Engineer: The target is a bacterial DUF211 domain-containing protein.

Target sequence: MESVKRVVLDVLKPHQPNALEFSKAIAEVGNDYRVKLTVVEVDENTETLQIEIIGSSIDFEAVQATITSLGGSLHSIDEVEVLSEEDTE

Starting nanobody, numbered sequentially along the chain: QLQLVESGGGLVQPGGSLRLSCEASGFISDKRNNYWYRQAPGKQRELVALIFLKGNTSYADSVKGRFTISRDNAKNTVYLQMNSLRPEDTAIYYCVTLDLGGGSAPLYWGKGTPVTVSS

Modelled complex:
């Protein structure tokens, strides 16, 4: 079974919650996630983000649900890294 | 299937206080985020307050210092204490739970409890 080790997401979010709170919410999905959020563009009502998530086994459905629960919208998955089951931590 | 039941809404004068409660019935994991959303007539739904799995809280700028979210895990209940209420706080308030303990991370919404702030 493969595990997802890293994803890079293109996300549109409303101004609330702010980028820090948004990042914390995603990081709390897993026990060992590292989240890097880059604000690419700020418009009147929304912000376009690039979000990098690194972890031993990323639960993408939970990440997507968290984004959606906060009013965000996933536009694209820009990068994905997957590893074989044996070397999961 | 989880059901969320809100209570504590009603009519209140400006400057007043209300305490909303949201009780979960049915199965829910210990790993959850809890939110309060509100929707005023003719407006989009907005996130008002949230409490993360680890207990950290966050608030919309419009309610900071006036609203407090809290959670009693033993009772599977989430609260929203609303102080110094203003007419612009008038809305239907929704309790929302993200169950991070499930594989699909299901999102549950309550039916909503109306709050009217008017003199």
């Amino acid at each position: 079974m493969e595990s997802v080790k890293r994803v890079v997401l293109d996300v549109l979010k409303p101004h609330q919650p702010n980028a820090l709170e948004f990042s914390k919410a995603i990081a709390e999905v897993g026990n060992d996630y590292r989240v890097k959020l880059t604000v690419v563009e700020v418009d009147e009502n929304t912000e376009t983000l690039q979000i990098e998530i690194i972890g031993s086994s990323i639960d993408f459905e939970a990440v997507q649900a968290t984004i959606t629960s906060l009013g965000g919208s996933l536009h694209s998955i820009d990068e994905v890294e997957v590893l074989s089951e044996e070397d999961t931590e | 299937q989880l059901q969320l039941v809100e209570s504590g809404g009603g009519l209140v004068q400006p400057g007043g206080s209300l305490r909303l409660s949201c009780e979960a019935s049915g199965f829910i994991s210990d790993k959850r985020n809890n939110y309060w959303y509100r929707q005023a007539p003719g407006k989009q739904r907005e996130l008002v307050a949230l409490i993360f799995l680890k207990g950290n809280t966050s608030y919309a700028d419009s309610v900071k210092g006036r609203f407090t979210i809290s959670r009693d895990n033993a009772k599977n209940t989430v609260y929203l204490q609303m102080n110094s209420l203003r007419p612009e706080d008038t809305a239907i308030y929704y309790c929302v739970t993200l169950d991070l303990g499930g594989g699909s991370a299901p999102l549950y919404w309550g039916k909503g409890t109306p709050v009217t702030v008017s003199s």

Analyst: Every structure and binding outcome here comes from computational prediction rather than measurement.

Engineer: The first candidate is S104K, in the binder's CDR3, where the serine only grazes target E61. Suppose this edit were present. Would the nanobody be predicted to become a poorer binder?

Analyst: No, about as good as before, so the starting design remains the baseline. The lysine also just brushes target E61. The charges are complementary, but the contact is probably too fleeting to matter.

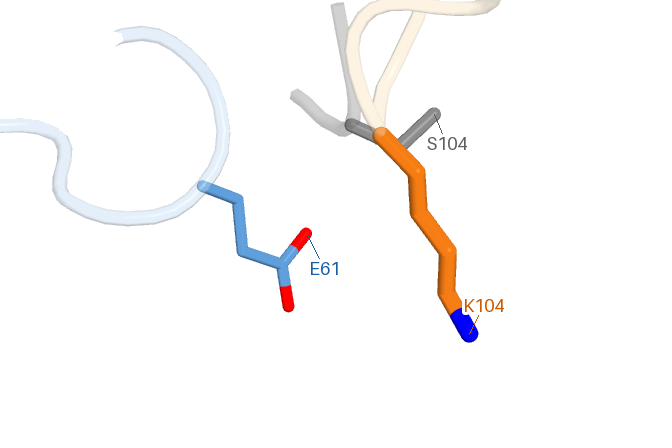
Binder edit S104K beside target E61, with the old side chain in gray, the new one in orange and the target residue in blue. Dashes in these pictures mark polar contacts in a single prediction; the description keeps to bonds found in a majority of the models.

Engineer: Binder L98, also in CDR3, rests against target A65 and T66. Does L98S raise, lower or preserve predicted binding?

Analyst: It lowers it sharply, and L98 stays. The variant has no reliable pose from which to read contacts. Leucine can cover the methyl groups of those helical target residues, and a small, polar serine presumably leaves them exposed.

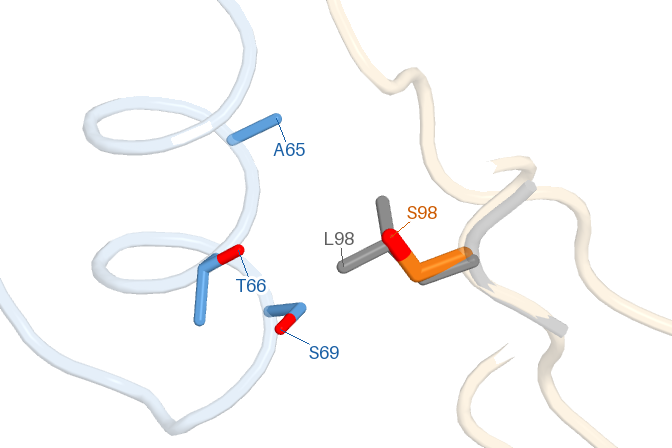
Binder edit L98S, overlaid on the baseline pose, with target A65, T66 and S69.

Engineer: In the same loop, binder A105 sits against target A62. Is the A105K variant expected to bind more tightly than the baseline?

Analyst: No, predicted binding is much weaker, so alanine is retained. The binder's placement becomes uncertain. Two alanines in contact suggest a close approach, with little room for a long, charged lysine.

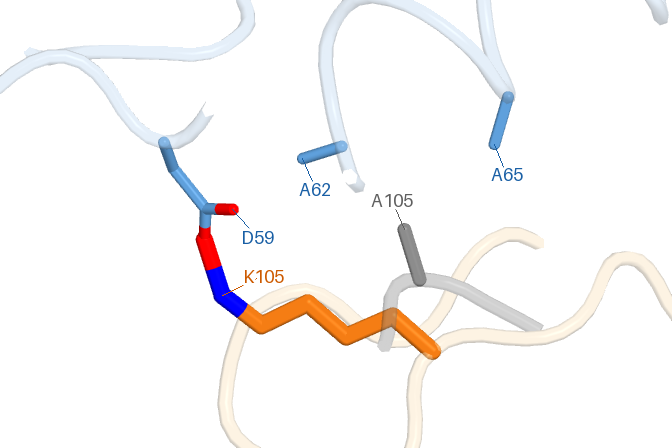
Binder edit A105K with target D59, A62 and A65.

Engineer: In CDR2, binder F52 lies across target E21, A25 and E28. Suppose F52H were present. Would the modelled binding be poorer?

Analyst: Yes, far poorer, and the baseline stands. No dependable binding arrangement emerges. Histidine keeps a ring but is more polar, so it is probably a worse partner for target A25 and the carbon stems of the surrounding side chains.

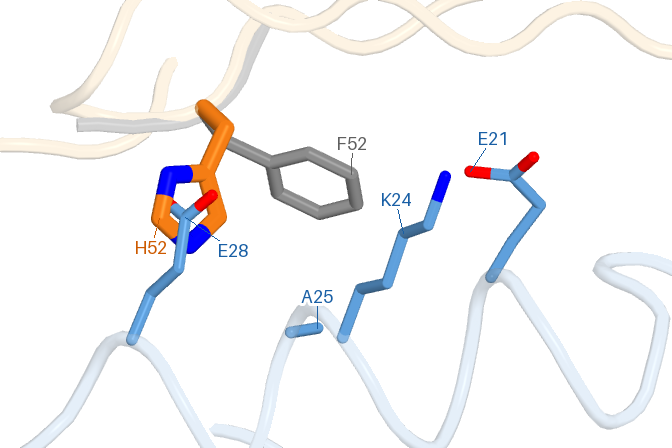
Binder edit F52H, overlaid on the baseline pose, with target E21, K24, A25 and E28.

Engineer: Binder Y59, in CDR2, hardly reaches target Q16. Indicate whether Y59Q raises, lowers or preserves predicted binding.

Analyst: It raises it, and Y59Q joins the baseline. The glutamine's contact with target Q16 is just as marginal, so the contacts don't explain the gain.

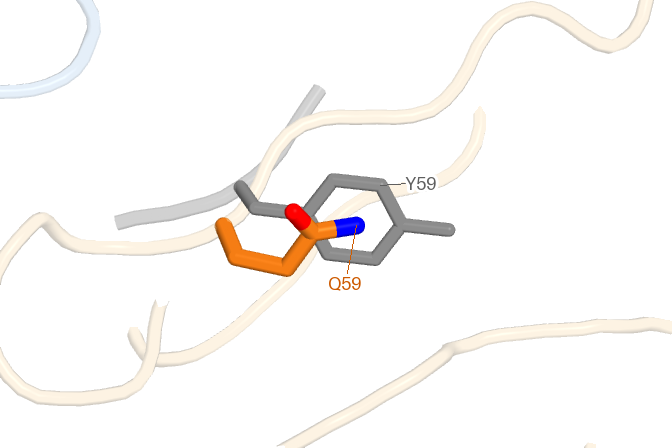
Binder edit Y59Q, with no target residue near enough to be drawn.

Engineer: Back to binder L98, which covers target A65 and T66. Is the L98T variant predicted to bind more tightly than the new baseline?

Analyst: No, much more weakly, so leucine stays. The variant cannot be placed on the target with confidence. Threonine offers a methyl group that serine lacks, but it is still short and polar, and likely cannot replace leucine's hydrophobic surface.

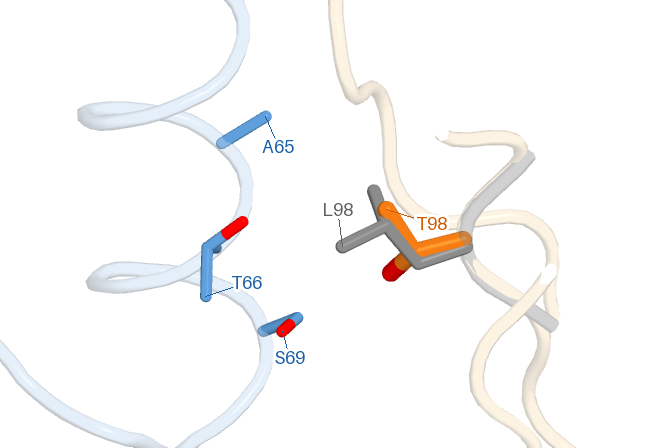
Binder edit L98T, overlaid on the baseline pose, with target A65, T66 and S69.

Engineer: Binder L53, in CDR2, leans on target E28 and hydrogen-bonds to it through its own backbone. With L53F, would we expect a poorer binder?

Analyst: No, one about as good, and the edit is not carried forward. Phenylalanine still touches target E28, but the backbone hydrogen bonds from binder positions 53 and 54 to that residue disappear, as does the contact between binder F52 and target E21. The contacts don't show why those losses cost so little.

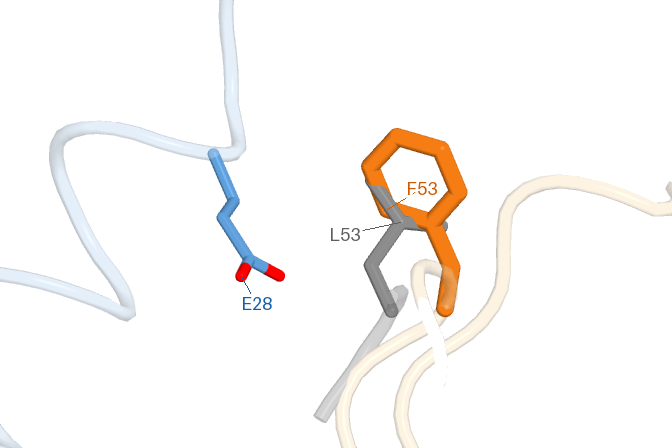
Binder edit L53F with target E28.

Engineer: Binder N56, also in CDR2, has no consistent contact with the target. Does N56T raise, lower or preserve computed binding?

Analyst: It raises it greatly, making the baseline Y59Q+N56T. The threonine only skims target K24 and E28, while binder F52 gains a contact with target L70. The benefit may be indirect, with the new residue helping the loop settle against the target.

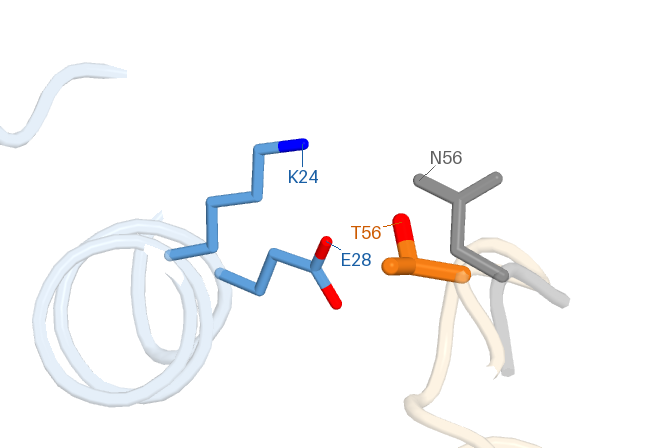
Binder edit N56T with target K24 and E28.

Engineer: Binder F52 now meets target E21, A25 and L70. Does the F52L variant bind more tightly than the baseline in the predictions?

Analyst: Yes, it does, and the baseline becomes Y59Q+N56T+F52L. The leucine nestles against target K24 and A25. Unlike histidine, it keeps the position nonpolar, and its smaller, branched shape may fit this helix face better than a flat ring.

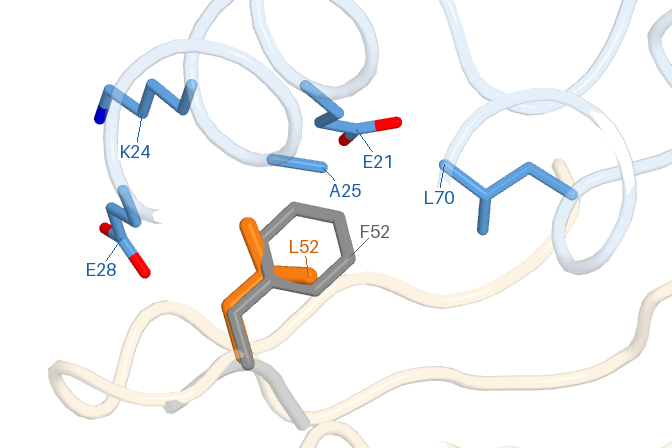
Binder edit F52L with target E21, K24, A25, E28 and L70.

Engineer: In CDR3, binder L107 lies against target S69. Suppose L107M were present. Would predicted binding suffer?

Analyst: No, it is about the same, and the baseline keeps leucine. Methionine holds the contact with target S69, which binder L98 now touches too. Either hydrophobic side chain seems able to cover this spot.

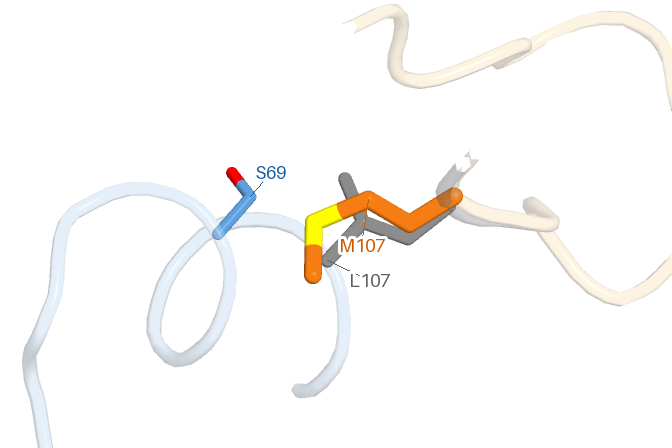
Binder edit L107M with target S69.

Engineer: Binder S104 still only grazes target E61. Indicate whether S104R raises, lowers or preserves modelled binding.

Analyst: It preserves it, so serine remains. Arginine presses against target E61 and forms a salt bridge with it, and binder T56 makes firmer contact with target K24. A salt bridge can cost about as much in lost hydration and flexibility as it returns, which may be why neither arginine nor lysine helps here.

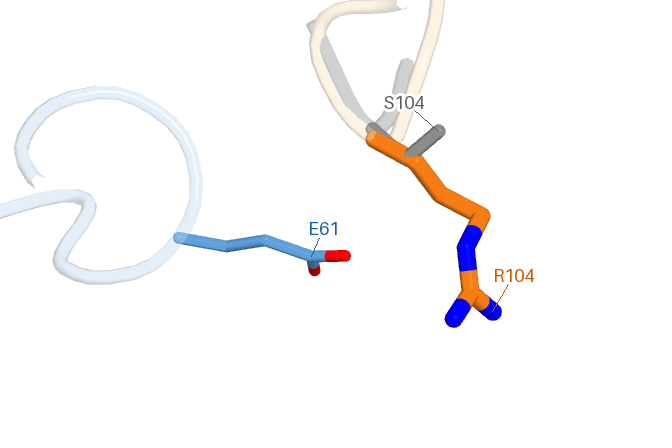
Binder edit S104R with target E61.

Engineer: Binder T56 lightly brushes target K24 and E28. Is the T56S candidate expected to bind more tightly than the baseline?

Analyst: No, predicted binding is essentially unchanged, and threonine stays. Serine skims target E21 and K24, while binder L52 and L53 gain packing against target E28, and binder A60 against target Q16. Threonine's methyl group looks dispensable, so the advantage over asparagine may lie in a short side chain with a hydroxyl.

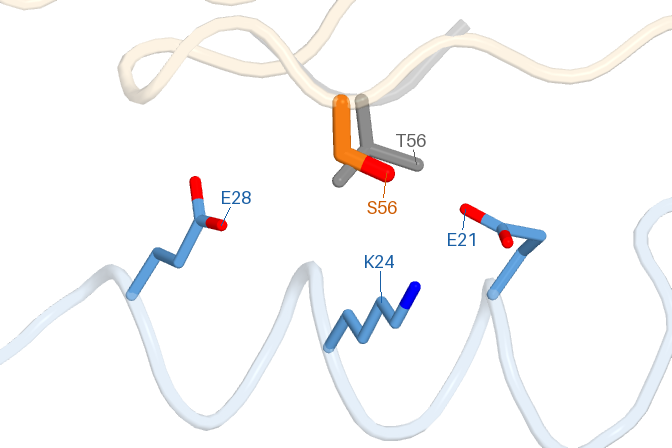
Binder edit T56S with target E21, K24 and E28.

Engineer: Binder Q59 makes only glancing contact with target Q16. Would Q59S make the nanobody a poorer binder in the predictions?

Analyst: No, about as good as before, so glutamine is retained. Serine's contact with target Q16 is equally faint. The earlier gain may therefore come from removing tyrosine rather than from anything particular to glutamine.

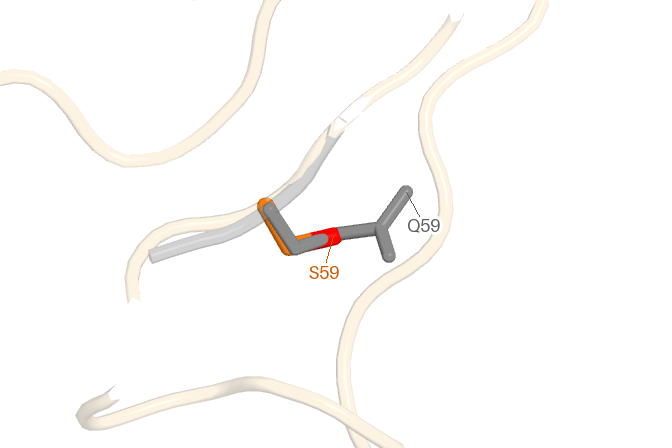
Binder edit Q59S, with no target residue near enough to be drawn.

Engineer: Binder L52 sits on target K24 and A25. Does L52W raise, lower or preserve predicted binding?

Analyst: It lowers it substantially, and leucine stays. Tryptophan spreads over target E21, A25 and E28, and binder K54 loses its backbone hydrogen bond to target E28. The large ring may push the loop out of its preferred position. That bond alone is unlikely to explain the drop, since L53F loses it with little effect.

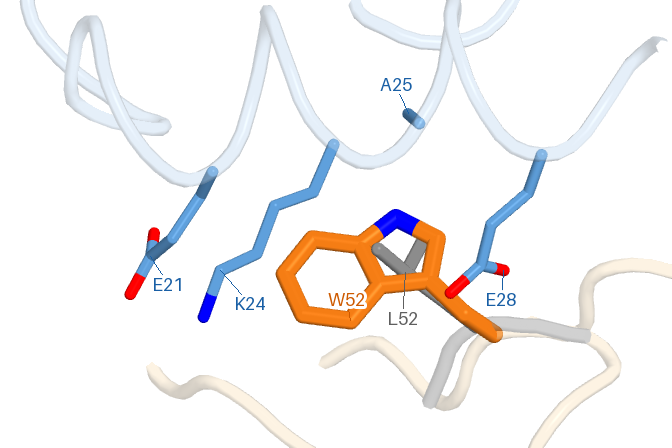
Binder edit L52W with target E21, K24, A25 and E28.

Engineer: With leucine at binder position 52, the backbone of neighbouring L53 hydrogen-bonds to target E28. In this setting, is the L53F variant predicted to bind more tightly than the baseline?

Analyst: No, about equally, so the baseline holds. This time the backbone bond survives. Binder K31 also gains a hydrogen bond to the backbone of target V29, while binder L52 and T56 settle against target E28 and K24, respectively. Leucine and phenylalanine perform alike in both settings, suggesting that this side chain contributes little that is specific.

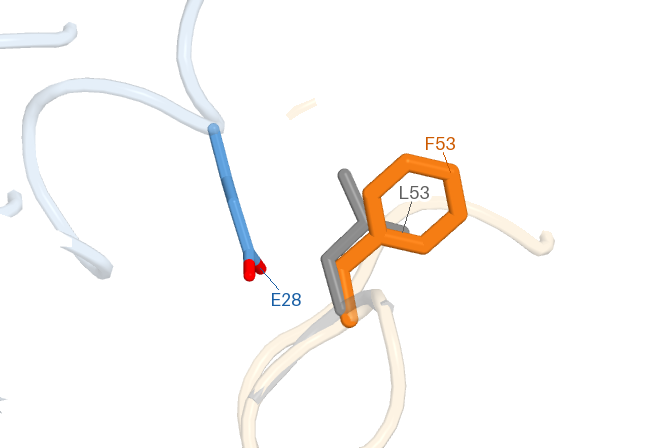
Binder edit L53F with target E28.

Engineer: Consider binder L98 again, against target A65 and T66. Suppose L98H were present. Would we expect a poorer binder?

Analyst: Yes, a far poorer one, and leucine is kept. Histidine touches target A65, T66 and also S69, so reach alone is apparently not enough. Like serine and threonine, it puts polar atoms on a patch that seems to prefer hydrocarbon.

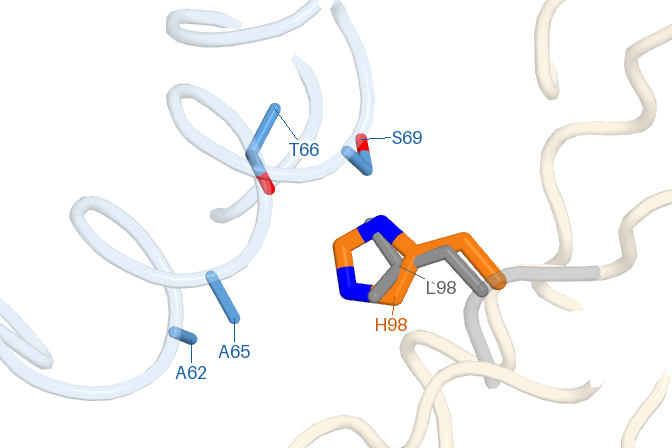
Binder edit L98H with target A62, A65, T66 and S69.

Engineer: Which candidate is best overall?

Analyst: Y59Q+N56T+F52L. It is predicted to bind far better than the starting design, and its interface is modelled with confidence.

Final sequence: QLQLVESGGGLVQPGGSLRLSCEASGFISDKRNNYWYRQAPGKQRELVALILLKGTTSQADSVKGRFTISRDNAKNTVYLQMNSLRPEDTAIYYCVTLDLGGGSAPLYWGKGTPVTVSS

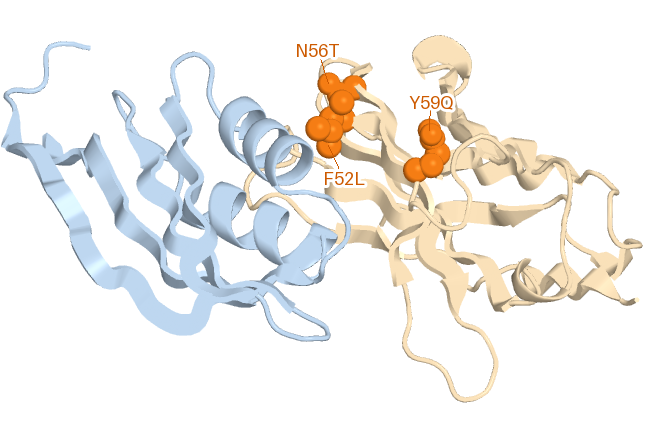
The whole final complex, with the target in pale blue, the binder in pale orange and the side chains changed by Y59Q+N56T+F52L as orange spheres.

Engineer: What does this target want from a binder?

Analyst: The predictions favor nonpolar side chains of well-matched size against its helices: binder L52 on target K24 and A25, binder L98 on target A65 and T66, and the small binder A105 on target A62. Leucine or methionine serves at binder position 107, against target S69.

Hydrogen bonds surround that packing. The backbone of binder L53 and K54 engages target E28, binder Y35 and Y37 engage target S69, binder S58 engages target E21, and binder D61 engages target Q16. Binder Y35 also rests on target L70, and binder L47 and L50 on target P17. Of these binder positions, only 53 is varied, so the importance of the others is inferred from the pose.

At the binder's margins, the predictions favor threonine or serine over asparagine at 56, and glutamine or serine over tyrosine at 59. A positive charge at 104 brings no clear gain, even with a salt bridge. They disfavor polar replacements at 98, lysine at 105, and either polar histidine or bulky tryptophan at 52.